# Shaping a nanobody against an archaeal KEOPS subunit

The target, an archaeal KEOPS complex subunit or one domain of it: MAIEVTIELDYDSEAEALAILGAISPDNAPYAEAERIGTMLVIKAASRTPAQMLHTMEDLLACVKVAEETVQEAQ

The starting nanobody: QVQLVESGGGLVQAGGSLRLSCAASGFTSKLSIDYWYRQAPGKEREWVAAIVLNVVFTEYADSVKGRFTISRDNAKNTVYLQMNSLKPEDTAVYYCYVLAYGEYWGQGTQVTVSA

Co-folded model of the target and the binder:
Amino acid sequence: MAIEVTIELDYDSEAEALAILGAISPDNAPYAEAERIGTMLVIKAASRTPAQMLHTMEDLLACVKVAEETVQEAQ
Amino acid sequence: QVQLVESGGGLVQAGGSLRLSCAASGFTSKLSIDYWYRQAPGKEREWVAAIVLNVVFTEYADSVKGRFTISRDNAKNTVYLQMNSLKPEDTAVYYCYVLAYGEYWGQGTQVTVSA
Repeated sequence: MAIEVTIELDYDSEAEALAILGAISPDNAPYAEAERIGTMLVIKAASRTPAQMLHTMEDLLACVKVAEETVQEAQ
Repeated sequence: QVQLVESGGGLVQAGGSLRLSCAASGFTSKLSIDYWYRQAPGKEREWVAAIVLNVVFTEYADSVKGRFTISRDNAKNTVYLQMNSLKPEDTAVYYCYVLAYGEYWGQGTQVTVSA
């Protein structure tokens, strides 16, 4: 039985959101689907247990952090 | 800069309740995980509970499940730990820990549970 979580990250522009999506889409976020709706990224994650979900959220946070830092540096 | 200030600790009799607070300031992450840890004298710091910002997800250490509840007031940027049915073995310094675009620890608040 899967546990599913939806995360919505809102950015200041569509260009920023698109850049972040590109930065997290490869191997940096293998556990989840992500898509962009305007300035927002919608990320859906799934896991089998609550402990795995916590680990998944920790990994996602690390991935988003690196992506945002990378996009900021490219500006 | 990020600052975490814990409060709400104290001395309570076994079976009693306490509510700890962790107020955060200087913080602008879109995603974070807030944790409570505790450390009894002579023991390693251990995880107690976690809550993910802007997501309905919480998790607890087995030793506190059913007795402790973590929650968050996003308007106040404050995380709470409601501790019920307290036992002497819950005696420890309780630390607020935030994982965001950095790692941040509070200074800790003492909880002492007397028999």

The site combines a helical face, running from target Pro50 to Glu68, with a neighbouring strand and loop, from Ile3 to Tyr11. The binder's CDR1 lies against target Tyr11 and the middle of the helix, CDR2 covers Val5 and the helix's beginning, and CDR3 reaches from Leu61 to Glu68. Numbering is sequential along each chain, without an antibody scheme.

Every structure and binding outcome here is a model's prediction, not an observation. Each variant is built on and compared with the reference, the best design so far.

## CDR3 and CDR1 along the helix

Q: What is the predicted binding consequence of arginine in place of the binder's Tyr101?

A: None. The CDR3 tyrosine rests against target Leu61, Lys65 and Glu68, hydrogen-bonding to the last. Arginine keeps Lys65 and bonds to target Gln72, while binder Ile33 picks up Leu61. The exchange seems even, and the reference stays.

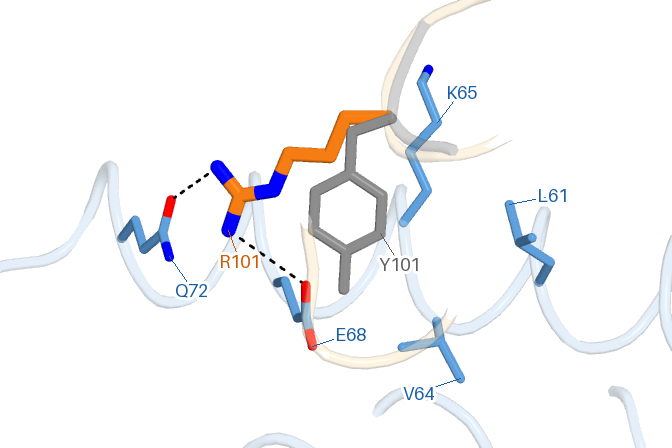
Arginine in place of Tyr101 near target Leu61, Lys65, Glu68 and Gln72, with the old side chain gray, the new one orange and target residues blue. Each close-up shows one of several predicted models, with close polar atoms joined by dashes; the discussion ignores those that don't recur across predictions.

Q: Do methionine in place of Ser32 and histidine in place of Tyr35 improve predicted binding?

A: No, they are a step backward. In CDR1, Ser32 grazes target Leu61 and Tyr35 hydrogen-bonds to target Glu58. The shorter histidine may miss that partner, but the variant cannot be placed reliably, and neither change can be singled out.

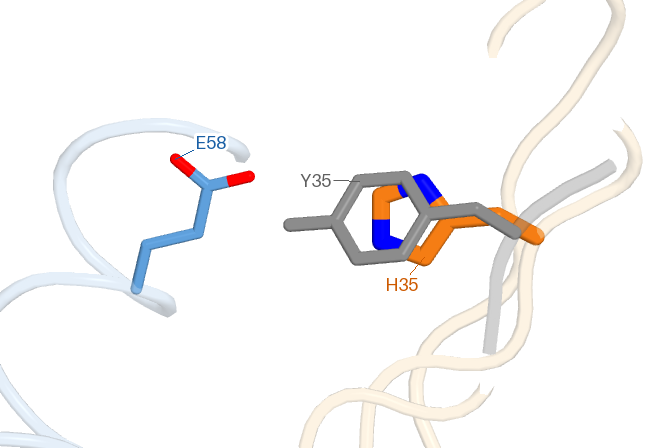
Histidine in place of Tyr35, with target Glu58.

Q: Would arginine in place of Tyr35, with histidine in place of Tyr101, disrupt binding?

A: Yes, modelled binding is disrupted. Both tyrosines donate hydrogen bonds to target glutamates. Arginine might seem a natural partner for Glu58, yet no dependable complex emerges to show what either replacement does.

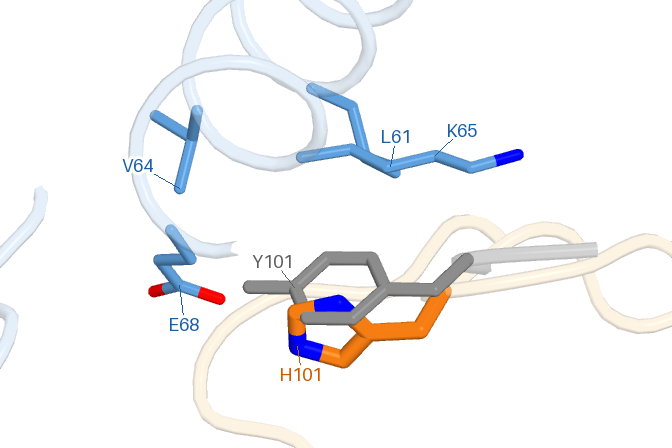
Histidine in place of Tyr101, with target Leu61, Val64, Lys65 and Glu68.

Q: Would aspartate in place of Leu31 be a gain or a loss?

A: A large predicted loss. This CDR1 leucine nestles against target Leu60 and Leu61, and with aspartate the binder's placement becomes uncertain. Stripping water from a charge to bury it among leucines is probably too costly.

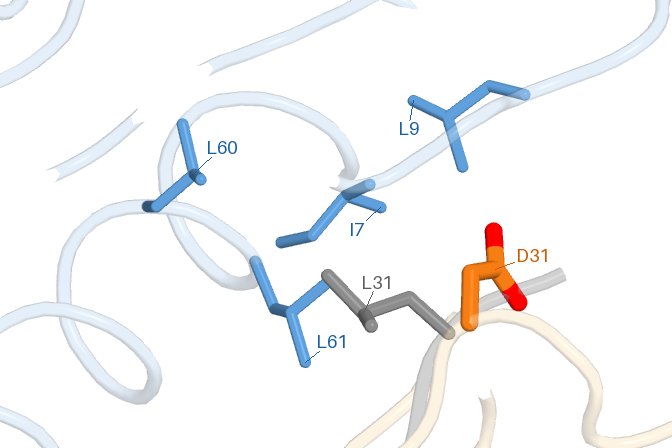
Aspartate in place of Leu31, with target Ile7, Leu9, Leu60 and Leu61.

Q: Does glycine in place of both Ser29 and Ala100 leave binding unchanged?

A: No, predicted binding goes up. Position 29 in CDR1 has no lasting contact either way, and position 100 in CDR3 now brushes target Lys65 as well as Leu61. Binder Tyr101 trades its packing against those two for a backbone hydrogen bond to Lys65. Glycine's flexibility may let the loops settle, though the credit is shared. This becomes the reference.

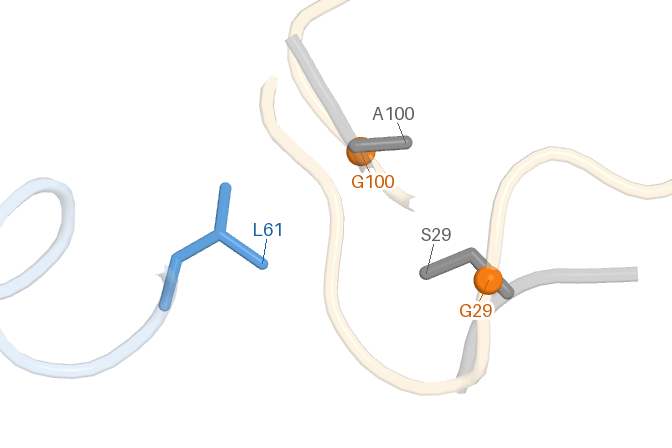
Glycine in place of Ala100 and Ser29, with target Leu61.

Q: What verdict sums up the predicted effect of isoleucine in place of Leu31 and valine in place of Ser32?

A: Decline. Isoleucine keeps target Leu60 and Leu61 and adds Leu9 and Val64, while valine loses serine's light touch on Leu61. The contacts do not explain the result, and either change could be responsible.

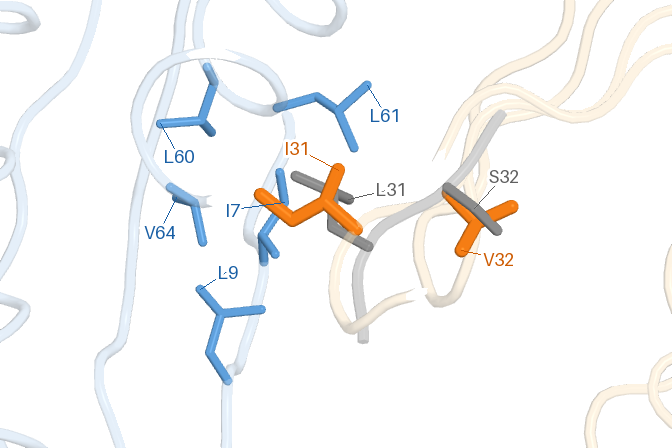
Isoleucine in place of Leu31 and valine in place of Ser32, with target Leu9, Leu60, Leu61 and Val64.

## CDR2 and the neighbouring loops

Q: Is glycine in place of Ala50 expected to improve on the reference?

A: No, it is a setback. The CDR2 alanine's methyl group meets target Leu54, and glycine has nothing to offer there. The binder's framework Trp47 also loses Leu54, and its Val55 loses target Val5. One methyl seems to support a wider patch.

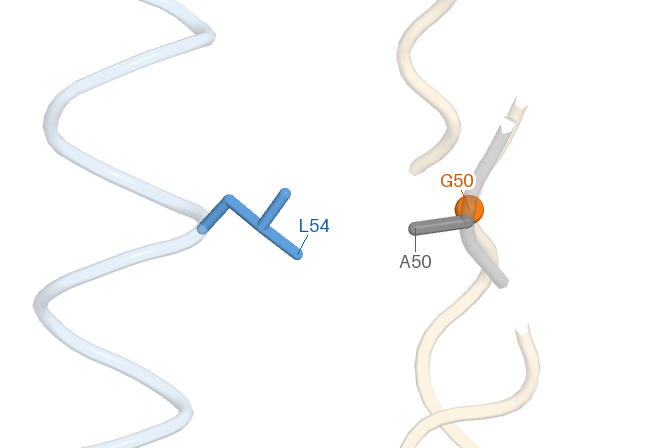
Glycine in place of Ala50, with target Leu54.

Q: Would tyrosine in place of Ala50 disrupt binding?

A: Yes, predicted binding weakens. Tyrosine keeps target Leu54 and hydrogen-bonds to the backbone of target Pro50. Despite new contacts elsewhere, binder Trp47 and Phe57 lose Leu54, and Val55 loses target Val5. The ring probably crowds its neighbours out.

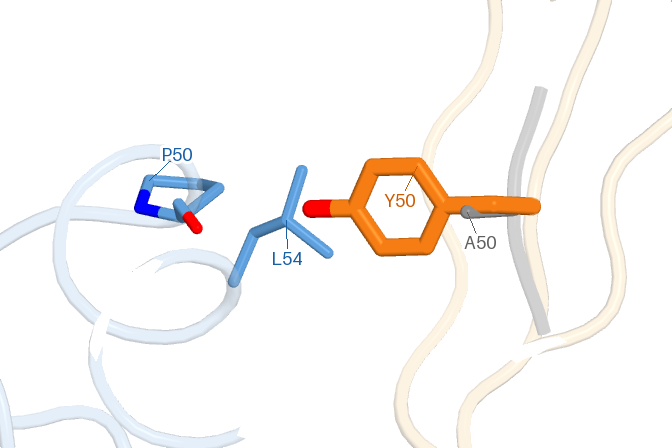
Tyrosine in place of Ala50, with target Pro50 and Leu54.

Q: Is glycine in place of Ala50, with tyrosine in place of Leu99, a gain or a loss?

A: A computed loss. Glycine again lets go of target Leu54, and position 99 in CDR3 moves from target Leu61 to Glu58. Binder Leu31 loses target Leu60, Ile33 loses Leu54, and Tyr101 swaps its backbone bond to Lys65 for packing. Since glycine alone is unfavorable, tyrosine's share is unclear.

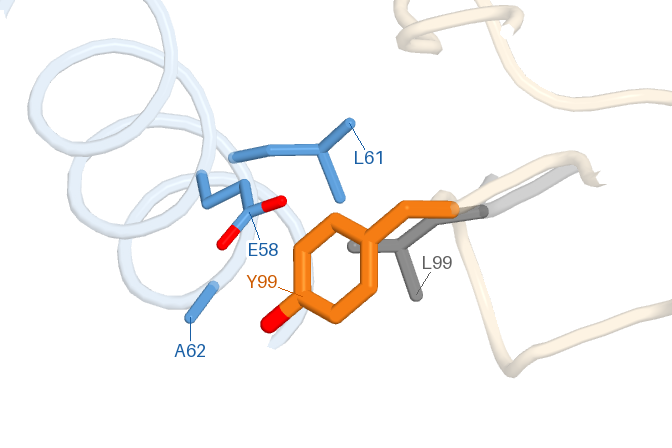
Tyrosine in place of Leu99, with target Glu58, Leu61 and Ala62.

Q: Does arginine in place of Phe57 leave binding unchanged?

A: No, predicted binding falls sharply. The CDR2 ring bridges strand and helix, touching target Val5, Pro50, Met53 and Leu54. Arginine yields no trustworthy arrangement, presumably because a flexible, charged chain fits this nonpolar patch poorly.

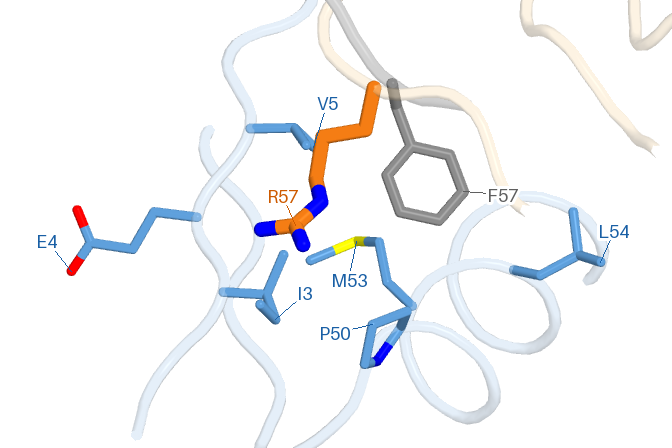
Arginine in place of Phe57, laid onto the earlier design's pose, with target Val5, Pro50, Met53 and Leu54.

Q: How would one word describe the modelled effect of valine in place of Ile33 and tryptophan in place of Phe57?

A: Decline, and a steep one. Ile33 in CDR1 spans target Leu54, Met57 and Glu58. Valine shortens that reach while tryptophan enlarges the ring at 57. Both are hydrophobic, so shape may be at fault, but the complex is too uncertain to say where.

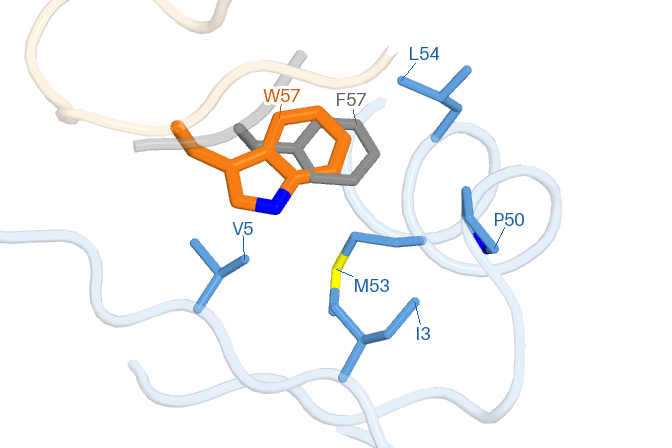
Tryptophan in place of Phe57, with target Val5, Pro50, Met53 and Leu54.

Q: Are serine in place of Phe57 and aspartate in place of Leu99 an improvement?

A: No, predicted binding is far worse, with no convincing placement. Serine removes the bridging ring, and aspartate brings charge where leucine meets target Leu61. Either could spoil the nonpolar fit.

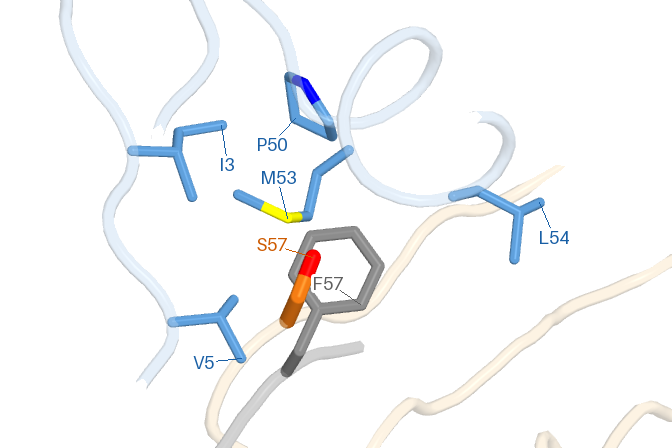
Serine in place of Phe57, with target Val5, Pro50, Met53 and Leu54.

## The edges and centre of the site

Q: Would glycine in place of Lys30 disrupt binding?

A: Yes, computed binding suffers. This CDR1 lysine lies against target Tyr11, whereas glycine only skims Leu9. Lysine's long hydrocarbon stem probably makes useful contact with the ring.

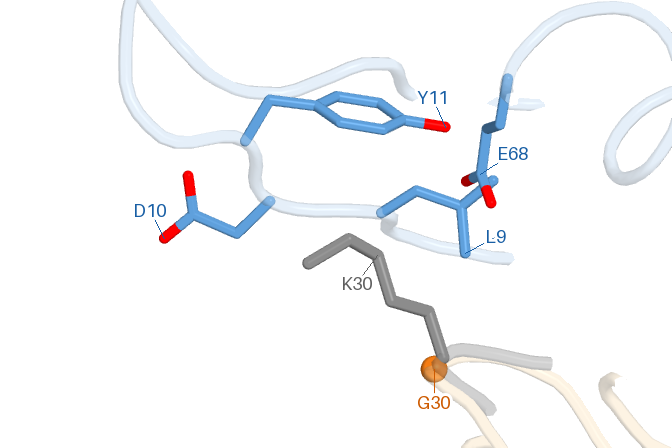
Glycine in place of Lys30, with target Leu9, Asp10 and Tyr11.

Q: Would aspartate in place of Ser32 be a gain or a loss?

A: A predicted loss. The faint contact with target Leu61 disappears, and binder Ile33 loses target Leu54. Methionine and valine here also appear in weaker variants, so the small serine may help CDR1 sit properly.

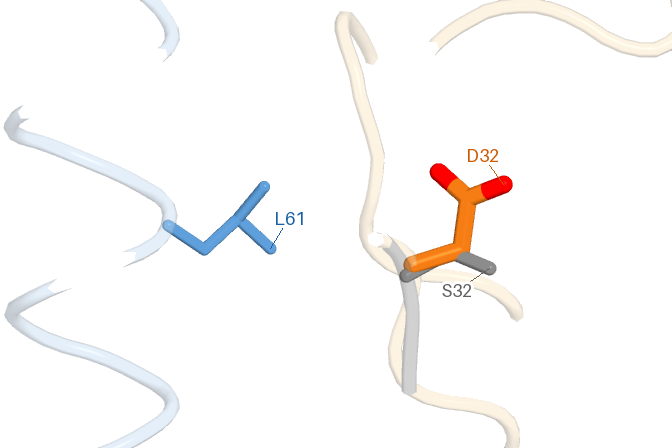
Aspartate in place of Ser32, with target Leu61.

Q: Does lysine in place of Tyr101 leave binding unchanged?

A: No, modelled binding rises. The backbone bond to target Lys65 goes, and the new lysine only brushes Lys65 and Gln72. Meanwhile binder Lys30 gains target Asp10, and Leu31 gains Ile7. The benefit may come from CDR1 reseating rather than from charge alone, since arginine made no difference in the starting design. This variant is the new reference.

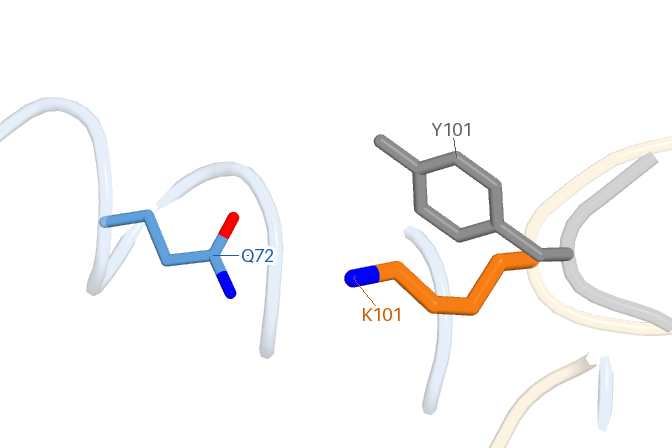
Lysine in place of Tyr101, with target Gln72.

Q: What is predicted for asparagine in place of Leu53 and alanine in place of Glu59?

A: Improvement. In CDR2, position 53 has no persistent contact before or after, alanine keeps glutamate's contact with target Pro50, and binder Phe57 gains target Ile3. Removing a charge beside this nonpolar patch may help, but the changes are untested separately. Both carry forward into the reference.

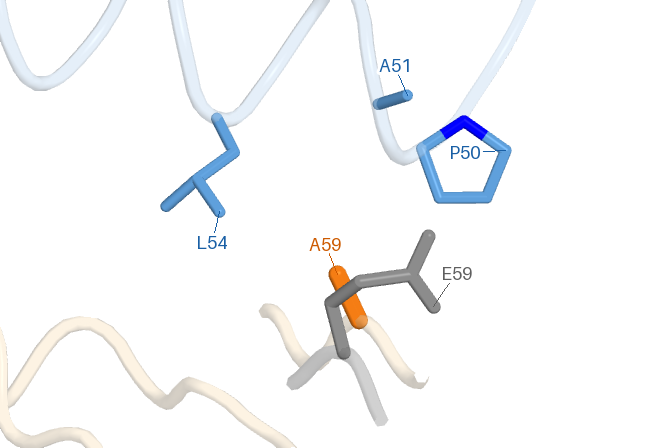
Alanine in place of Glu59, with target Pro50, Ala51 and Leu54.

Q: Is lysine in place of Leu31 an improvement over the reference?

A: No, it is a long step backward in predicted binding. Lysine forms a salt bridge with target Glu68 and touches Leu9 and Val64, but abandons Ile7, Leu60 and Leu61. Binder Lys30, Ile33 and Phe57 lose target Tyr11, Leu54 and Ile3, respectively. The ion pair apparently cannot repay the lost hydrophobic packing.

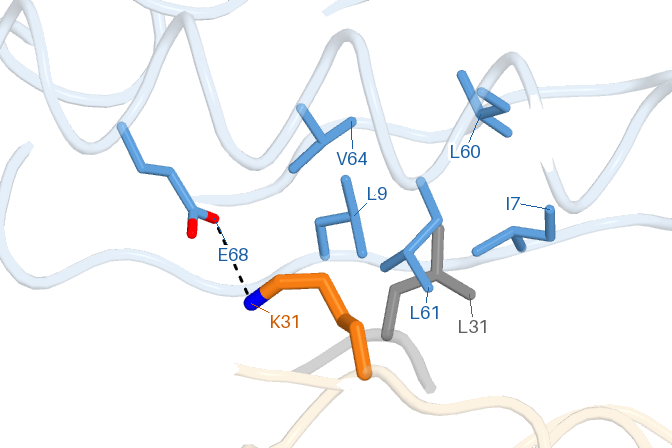
Lysine in place of Leu31, with target Ile7, Leu60, Leu61 and Glu68.

Q: Would threonine in place of Val55, with arginine in place of Phe57, disrupt binding?

A: Yes, severely, in the prediction. Val55 in CDR2 covers target Val5 and Ile7, and both changes bring polarity to this strand. No reliable complex results. Arginine alone was already very damaging, so threonine cannot be judged.

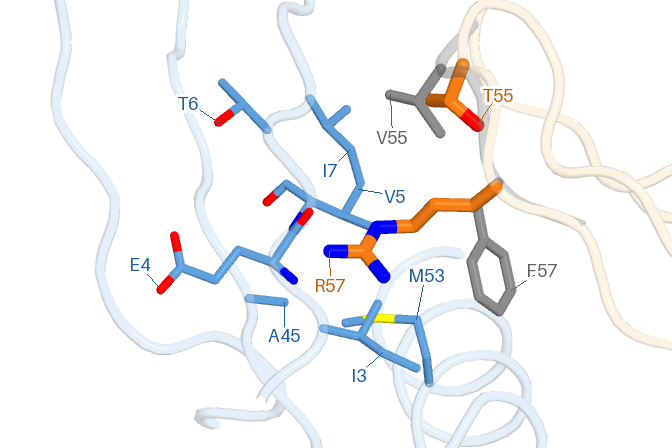
Arginine in place of Phe57 and threonine in place of Val55, laid onto the earlier design's pose, with target Ile3, Val5, Ile7 and Met53.

Q: Would aspartate in place of Ser32, with proline in place of Leu99, be a gain or a loss?

A: A heavy predicted loss, with the binder's position unresolved. Ser32 no longer touches the target consistently, but aspartate there was unfavorable earlier. Proline may also bend CDR3 and remove leucine's contact with target Leu61.

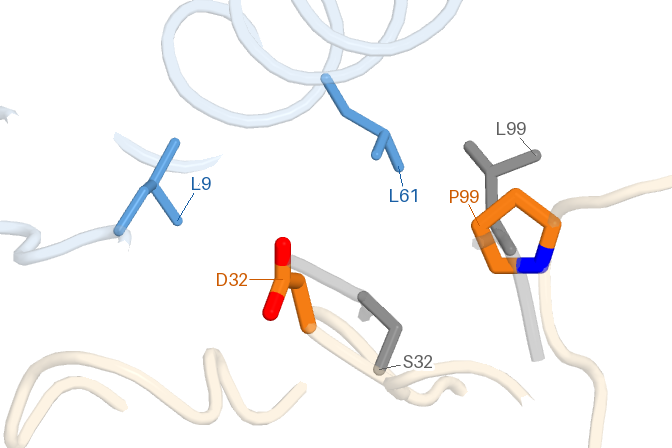
Proline in place of Leu99 and aspartate in place of Ser32, laid onto the earlier design's pose, with target Leu9 and Leu61.

## What the target wants

The best design overall: QVQLVESGGGLVQAGGSLRLSCAASGFTGKLSIDYWYRQAPGKEREWVAAIVNNVVFTAYADSVKGRFTISRDNAKNTVYLQMNSLKPEDTAVYYCYVLGKGEYWGQGTQVTVSA

It carries glycine in place of Ser29 and Ala100, asparagine in place of Leu53, alanine in place of Glu59 and lysine in place of Tyr101. Its predicted binding is far better than the starting design's, with moderate confidence in the modelled interface.

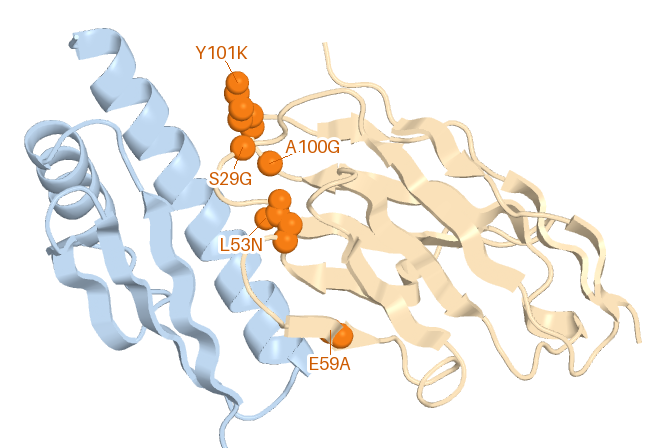
The final complex, target pale blue and binder pale orange, with side chains that differ from the start as orange spheres.

The predictions favor a closely fitted hydrophobic centre. That means binder Leu31 against target Ile7, Leu60 and Leu61, Phe57 across the strand and the start of the helix, and a small alanine at 50 against target Leu54. Binder Ile33, Trp47, Val52, Val55 and Leu99 complete the nonpolar surface, and Tyr35 bonds to target Glu58, though none of these was changed alone.

Around that centre, they favor the long Lys30 beside target Tyr11, a small serine at 32 and lysine at 101, along with the paired glycines at 29 and 100 and the pairing of Asn53 with Ala59. They argue against charge at binder positions 31 and 57, aspartate at 32, either removing or greatly enlarging the side chain at 50, and trading hydrophobic fit for a new hydrogen bond or salt bridge.